Substitutions in an antibody Fv designed against HycA

The target was HycA, the formate hydrogenlyase regulatory protein of Raoultella terrigena, and the sequence used may represent one domain of it. The site comprised a helical surface near the C-terminus, the short tail that follows it, and a neighbouring serine- and alanine-rich segment.

Target sequence: MNNNTDLDTQAALIYQRKVHMDKLWNTYTMDLIQTITASERRYHHQVIPYQQNRLVVKLFGKINIEIVREECFGPIQIAYHVYPQDFASAAVPPSSIDRHGMLDGTTPVGDRQQVFAHYLTKLRLIYDRIIEVSFADEQP

Starting Fv: VH: EVQLVESGGGLVQPGGSLRLSCEASEITIRYRRMNWVRQAPGKGLEWVSIISYSEYTDYADSVKGRFTISRDNSKNTMYLQMNSLRAEDTAVYYCARLAPDGFRLFWGQGTLVTVSS VL: QSVLTQPPSVSAAPGQKVTISCSGSSSNIGKYGVSWYQQLPGTAPKLLIYDNNKRPSGIPDRFSGSKSGTSATLGITGLQTGDEADYYCGTYGDSGTRSVFGGGTKLTVL

Backbone model:
């Protein structure tokens, strides 16, 4: 069955999938850029333009969260990297976008309000860490 | 001196419910990640649940859907509501507060839950 | 099964040294700091070592910790009969939000 598929046919299928998944990623990141920019004063977060499958958001002018598309041939895998490393203990669970454009199986990437709500669930973990550090002068 | 005191353990039949409490003194738990960790008789430590400042919660797969962690900041008290209890839930349940550095757990004395016919 | 692997028991004579290993993976010990807890018979766990090798105030320097790759080690020198206890390593799991523990090691001082 699969031995009847030549390399040109395989390459065309892979490319078609790549274009489709790239469009889903672009929709997702455009939704985030728009909603983060519209809410900068409320949440003290700002998009920093970045290239090559990542979106960088600066929090309170001090902390970066990188939203990274990992290279794969399955669903889009999204990793969250927090800097400086001191805040990495606020590890953020990864997410995925399937071929139907569903973020974590529940959120269409084309629905920017739901995409932003999903992003806020990631952000709260980092903000919890900032609160803990801010009140650390009591007891450990 | 900072203390965490668990209470609410006891004997309960399978399918029953129980609510554990963890009252803290000389520390405000509102700003800490707070955990439940259990230890079956003669067994090791098993993480059960966590609650954060913003009330982000998570659960071990073995208890998800049956247990609910919560906190009453006005009483400086954390709770674990345990429903649909099973024999394998029999354990000493510890309240454990996580230091802001994310590395250090500080433990209460534990409260025993026995699930038996 | 425990996510982190520890030997079930170790023993040594008073005054001697013992080490307790904790073996994990790149998704836990390889990413996150390791803590060690002492549980004396009939008591709650007590912190001995955190962030791989740091001692909290009040813990004697005969307790030490180290980490290499995906493994961690607790060292105890100058063994005393009061050191008979269960020892647990702990760290974070893959997501970084769930604590994971070793199965525990019973230390006997002969």
């Amino acid at each position: 069955m699969n031995n009847n598929t030549d390399l040109d046919t395989q390459a065309a299928l892979i490319y078609q999938r790549k274009v489709h998944m790239d469009k889903l990623w672009n929709t997702y990141t455009m939704d985030l850029i728009q909603t983060i920019t519209a809410s900068e004063r409320r949440y003290h977060h700002q998009v920093i333009p970045y290239q090559q499958n990542r979106l960088v958001v600066k929090l309170f002018g001090k902390i970066n969260i990188e939203i990274v598309r990992e290279e794969c041939f399955g669903p889009i895998q999204i990793a969250y990297h927090v800097y400086p490393q001191d805040f990495a203990s606020a590890a953020v669970p990864p997410s995925s976008i399937d071929r139907h454009g569903m973020l974590d199986g529940t959120t269409p990437v084309g629905d920017r309000q739901q995409v932003f709500a999903h992003y806020l669930t990631k952000l709260r973990l980092i903000y919890d860490r900032i609160i803990e550090v801010s009140f650390a002068d009591e007891q450990p | 001196e900072v203390q965490l005191v668990e209470s609410g353990g006891g004997l309960v039949q399978p399918g029953g419910s129980l609510r554990l409490s963890c009252e803290a003194s000389e520390i405000t738990i509102r700003y800490r990640r707070m955990n439940w960790v259990r230890q079956a008789p003669g067994k090791g430590l098993e993480w059960v649940s966590i609650i954060s400042y913003s009330e982000y919660t998570d659960y071990a797969d073995s208890v998800k859907g049956r247990f609910t962690i919560s906190r009453d900041n006005s009483k400086n008290t954390m709770y674990l509501q345990m429903n649909s209890l099973r024999a394998e839930d029999t354990a000493v349940y510890y309240c454990a507060r996580l230091a802001p550095d994310g590395f250090r757990l500080f433990w209460g004395q534990g409260t025993l839950v026995t699930v038996s016919s | 099964q425990s996510v982190l692997t520890q030997p079930p028991s170790v023993s040594a004579a008073p005054g001697q040294k013992v080490t307790i290993s904790c073996s994990g993976s790149s998704s836990n010990i390889g990413k996150y700091g390791v803590s060690w807890y002492q549980q004396l018979p009939g008591t709650a766990p007590k912190l001995l070592i955190y962030d791989n090798n740091k001692r909290p105030s009040g813990i004697p320097d005969r307790f030490s910790g180290s980490k290499s790759g995906t493994s961690a080690t607790l060292g105890i020198t100058g063994l005393q009969t009061g050191d008979e206890a269960d020892y647990y390593c702990g760290t974070y799991g893959d997501s970084g939000t769930r604590s994971v523990f070793g199965g525990g090691t019973k230390l006997t001082v002969l």

All structures and binding outcomes were computational predictions, and none was measured. Binder residues carry the prefix H: or L: for the heavy or light chain and are numbered sequentially along each chain; target residues have no prefix. In the starting model, CDR-H2 lay against R124, L125, D128 and I131, while CDR-H1 and CDR-H3 reached along the helix to Q139 and P140 in the tail. Each mutant was made from, and compared with, the best design so far, termed the baseline.

H:I27W, in CDR-H1, raised predicted affinity. Isoleucine had packed against Q139, and tryptophan extended this to P140, plausibly because a broad indole can cover more of the tail and sits well against proline. H:T28 also came to rest on Q139, and H:R32 gained a hydrogen bond to the F135 backbone. This mutant became the baseline.

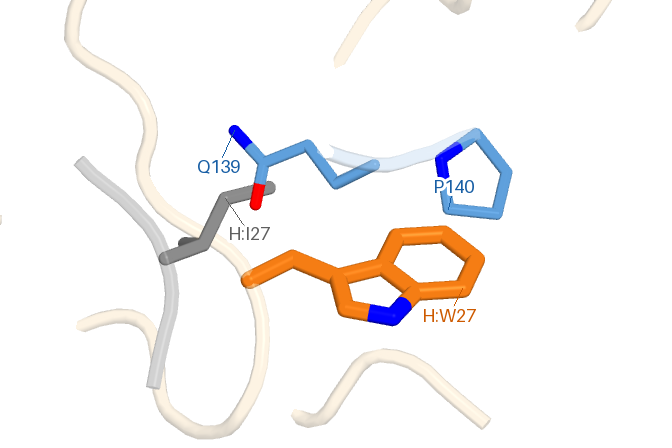
H:I27W is shown beside Q139 and P140, with the old side chain in gray, the new one in orange and target residues in blue. The close-ups each come from a single predicted structure, whose polar contacts are dashed; some don't hold up in repeat predictions, and the text doesn't count them.

With H:S52K, in CDR-H2, predicted affinity fell sharply. Serine had packed against D128 and hydrogen-bonded to it. Lysine might in principle have paired with that carboxylate, but no reliable complex was obtained, suggesting that a long, charged chain fitted the space poorly. Serine was retained.

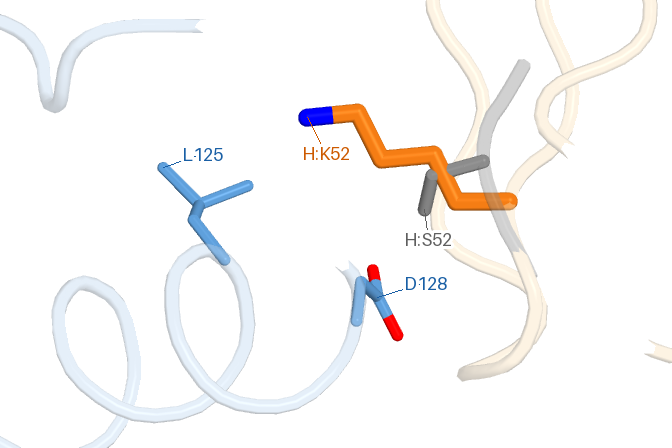
H:S52K is shown with target residues L125 and D128.

H:R33F, in CDR-H1, left predicted affinity essentially unchanged. Arginine had formed a salt bridge with E132 and a hydrogen bond to the S89 backbone, but lay near the like-charged R129. Phenylalanine packed against D128, R129 and E132 and made a backbone hydrogen bond to E132. The pose shifted, bringing H:Y31 onto E138, H:R32 onto E132 and H:D101 into a hydrogen bond with S89, while H:W27 left P140 and H:T28 left Q139. New contacts and relief of charge repulsion may have balanced the losses. The substitution was not adopted.

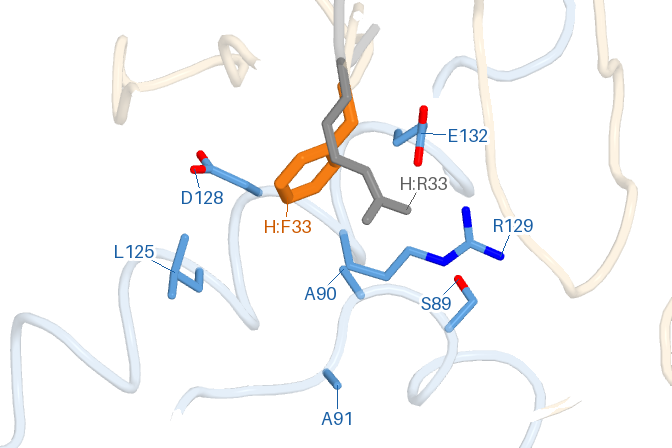
H:R33F is shown among target residues including S89, D128, R129 and E132.

At the same position, H:R33N was expected to hurt substantially. No dependable pose emerged. Asparagine is short and neutral, so it probably supplied neither the salt bridge of arginine nor the packing surface of phenylalanine, and arginine stayed.

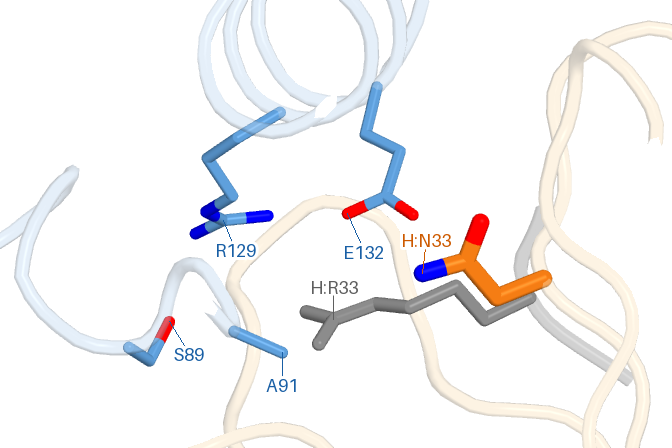
H:R33N is overlaid on the earlier design's pose, with S89, A91, R129 and E132.

H:P100Y, in CDR-H3, was expected to enhance affinity. Proline had packed against A136 and P140, with a backbone hydrogen bond to R129. Tyrosine preserved these contacts and also lay against E132. Nearby, H:A99 packed on P140 and H:R32 bonded to its backbone, although H:T28 no longer packed on Q139. The larger ring appeared to fill the space between helix and tail more fully, and the substitution was carried forward.

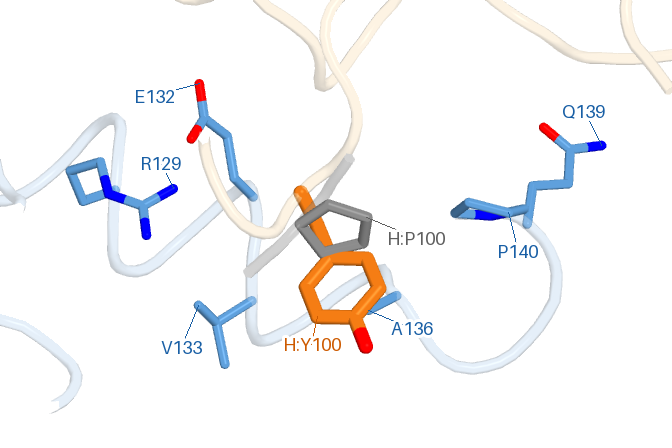
H:P100Y is shown with target residues including R129, E132, A136 and P140.

The pair H:Y31Q + H:D101S lowered predicted affinity markedly. In CDR-H1, H:Y31 had covered the hydrophobic I131 and F135, whereas H:D101 in CDR-H3 had only grazed S89 and R129. The mutant could not be placed with confidence. Loss of aromatic packing was a plausible cause, but neither substitution was tested alone, and both were discarded.

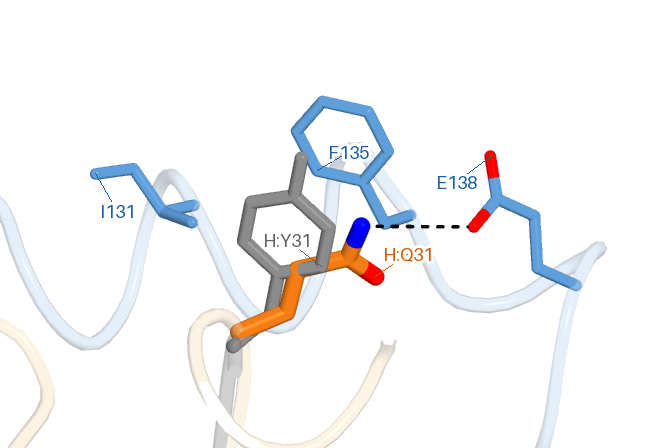
The H:Y31Q substitution is shown with I131, F135 and E138.

A large fall in predicted affinity followed L:T97D, in CDR-L3. Threonine had packed against P93, and the mutant had no well-defined pose. A carboxylate may have been costly to bury against this nonpolar surface. The baseline was unchanged.

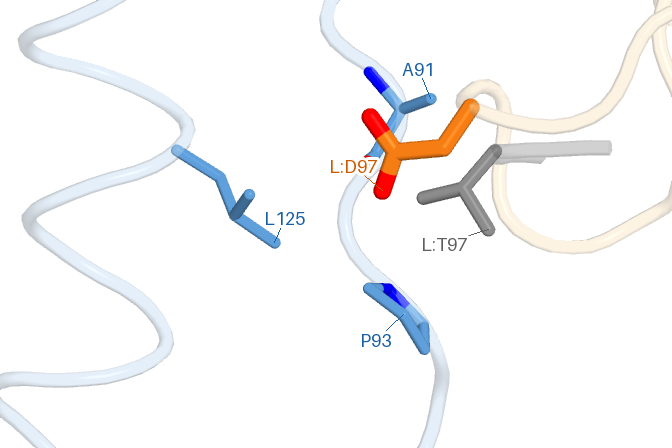
L:T97D is overlaid on the earlier design's pose, with A91, P93 and L125.

H:Y53R, in CDR-H2, was expected to reduce affinity greatly. Tyrosine had packed against I131. Arginine still touched I131, and it added packing and a salt bridge with D128, so the contacts alone did not explain the result. An exposed salt bridge may have been poor compensation for an aromatic ring on a hydrophobic residue. Tyrosine was kept.

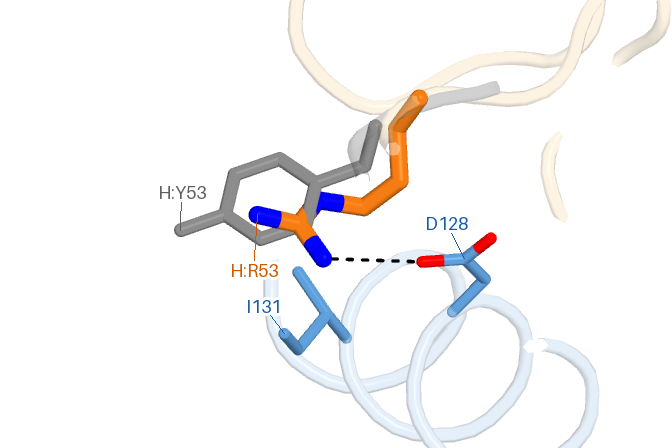
H:Y53R is shown with D128 and I131.

Predicted affinity dropped steeply for H:S52N + H:Y100H. The pair altered both the serine bonded to D128 and the tyrosine lying across E132, A136 and P140, and gave no trustworthy complex. Asparagine may have disturbed the hydrogen-bond geometry, or histidine may have offered too little nonpolar surface, but the effects could not be separated. Neither was retained.

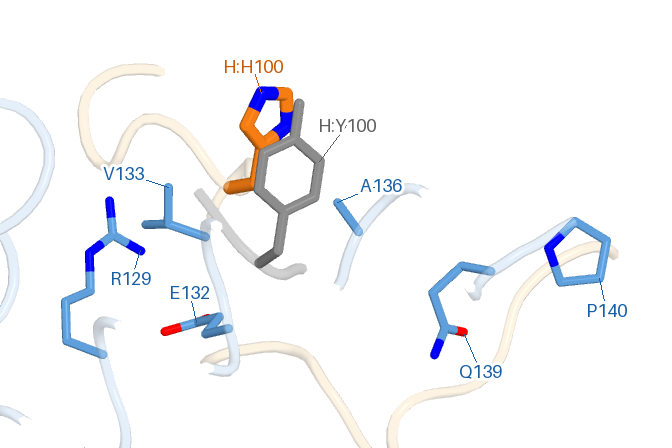
The H:Y100H substitution is shown with target residues including R129, E132, A136 and P140.

For H:S52W + L:T97Y, predicted affinity rose. Tryptophan gave up the serine's hydrogen bond to D128 but packed across A90, L125 and D128, while the light-chain tyrosine contacted L125 where threonine had contacted P93. In addition, H:Y53 packed on D128, H:Y56 packed on R124, and H:E26 formed a backbone hydrogen bond to Q139. Enclosing L125 with aromatic rings from both chains was a reasonable explanation, although the gain could not be assigned to either substitution alone. Both entered the baseline.

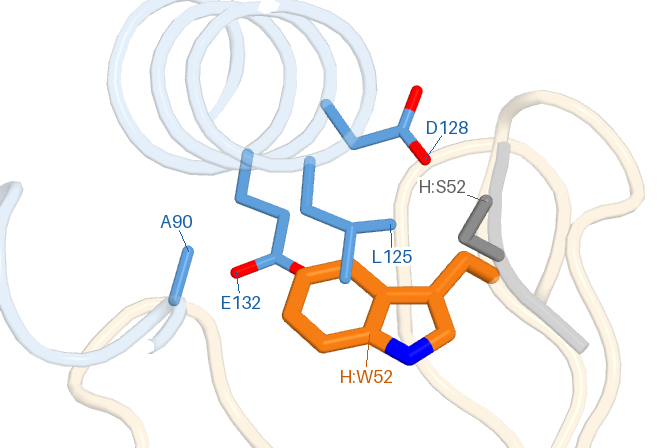
The H:S52W substitution is shown with A90, L125, D128 and E132.

H:R33K was expected to hurt considerably. Arginine had still been packed against E132 and paired with its charge, and lysine yielded no reliable pose despite also being positive. Taken with the phenylalanine and asparagine mutants, this suggested that the position needed a long side chain ending in a broad, flat group more than it needed charge alone. Arginine remained.

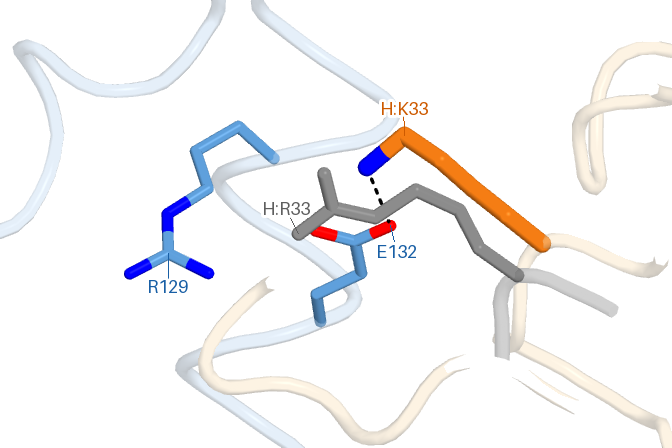
H:R33K is shown with R129 and E132.

L:S95F, in CDR-L3, made no appreciable difference to predicted affinity. Serine had made only marginal contact with A91. The mutant formed a hydrogen bond to A91 between the two backbones, but the ring found no evident packing partner, consistent with a position at the rim of the interface. It was not carried forward.

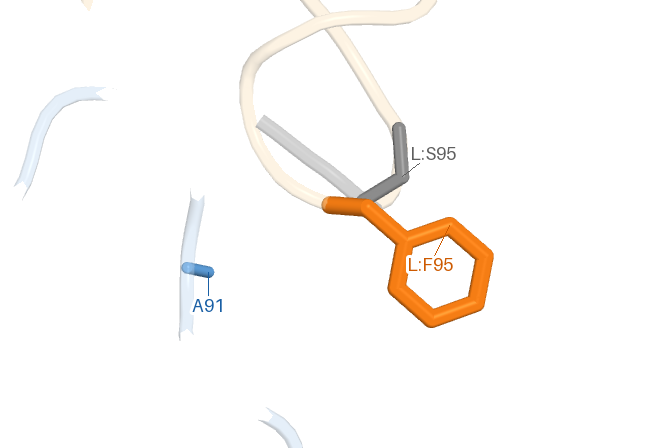
L:S95F is shown beside A91.

Under H:Y100I, predicted affinity fell a long way. In this baseline, tyrosine had packed against A136 and P140. Isoleucine kept the backbone hydrogen bond to R129 and packed against E132 and A136, but lost P140. H:E26, H:W27 and H:T28 all lost contacts with Q139, while H:T28 and H:Y31 moved onto E138 and H:R33 gained a backbone hydrogen bond to E132. Since both proline and tyrosine had contacted P140, a ring here may have helped to hold the tail against CDR-H1. Tyrosine was retained.

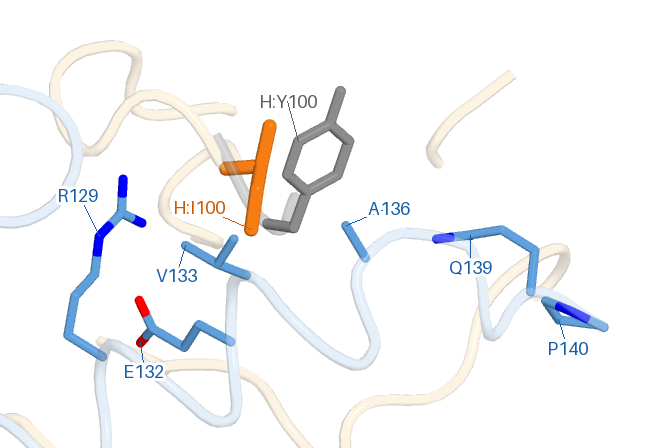
H:Y100I is shown with target residues including R129, E132, A136, Q139 and P140.

H:Y56K, in CDR-H2, was expected to reduce affinity severely. Tyrosine had packed against R124 and L125, and the lysine mutant lacked a credible pose. The substitution probably removed cover from the leucine while bringing a positive charge close to the arginine. It was rejected.

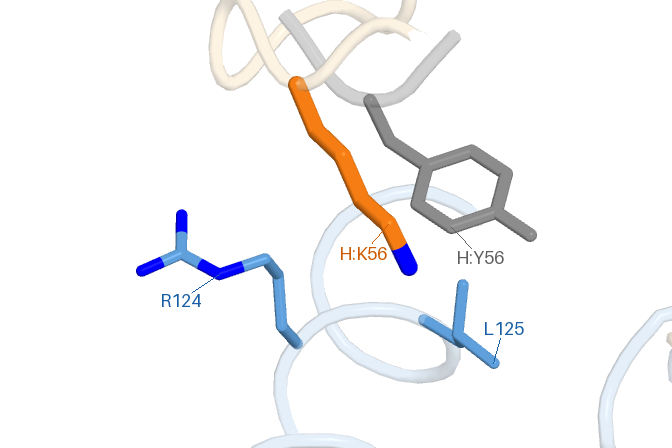
H:Y56K is shown with R124 and L125.

H:W52I caused a large fall in predicted affinity. Tryptophan had spanned A90, L125 and D128, whereas no convincing complex was modelled with isoleucine. Hydrophobicity alone was apparently insufficient, as isoleucine offered neither the reach of the indole nor the hydrogen bond of the original serine. The baseline stood.

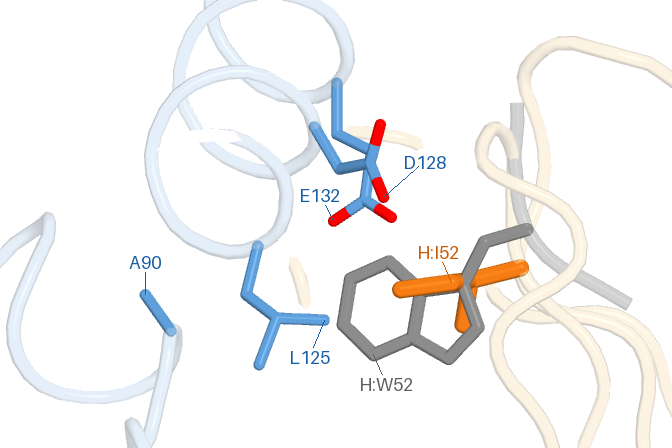
H:W52I is shown with A90, L125, D128 and E132.

H:W52Y was also expected to hurt greatly. Tyrosine packed against D128 but lost A90 and L125, and H:Y56 no longer packed on R124. A single aromatic ring seemed unable to bridge the helix and the neighbouring segment as the indole had, and tryptophan was kept.

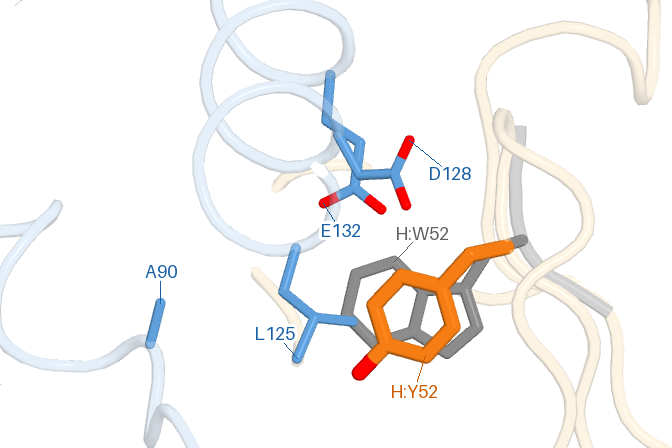
H:W52Y is shown with A90, L125, D128 and E132.

The best design overall was H:I27W + H:S52W + H:P100Y + L:T97Y. Its interface was modelled with confidence, and its predicted affinity was far higher than that of the starting Fv.

Final Fv: VH: EVQLVESGGGLVQPGGSLRLSCEASEWTIRYRRMNWVRQAPGKGLEWVSIIWYSEYTDYADSVKGRFTISRDNSKNTMYLQMNSLRAEDTAVYYCARLAYDGFRLFWGQGTLVTVSS VL: QSVLTQPPSVSAAPGQKVTISCSGSSSNIGKYGVSWYQQLPGTAPKLLIYDNNKRPSGIPDRFSGSKSGTSATLGITGLQTGDEADYYCGTYGDSGYRSVFGGGTKLTVL

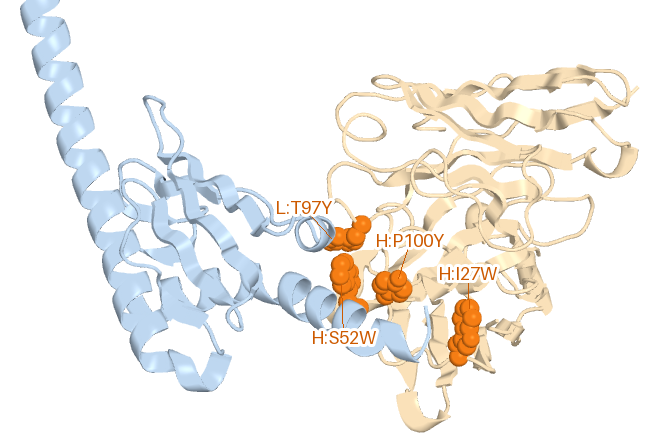
The final complex is shown with the target in pale blue, the binder in pale orange and the side chains that differ from the start as orange spheres.

Overall, the predictions favored aromatic coverage of the target's helix and tail, supported by specific polar contacts. Around L125, they favored tryptophan at H:52, reaching across to A90, together with tyrosines at H:56 and L:97. Tyrosine at H:53, alongside H:Y31, covered the I131 and F135 patch. At the tail, tryptophan at H:27 and tyrosine at H:100 packed on P140. Arginine at H:33 paired with E132, and only phenylalanine among the replacements tried performed comparably. Hydrogen bonds from H:S54 to R124 and D128, and from H:R32 to the target backbone, were also present, although these positions were not varied.

The predictions disfavored introducing charge at H:52, H:53, H:56 or L:97, even where a salt bridge formed. They also disfavored seemingly conservative replacements that changed reach or shape, such as lysine for H:R33 or tyrosine for H:W52, and isoleucine at H:52 or H:100. Added bulk at the peripheral L:95 brought no predicted benefit, suggesting that large rings helped where they had target surface to cover.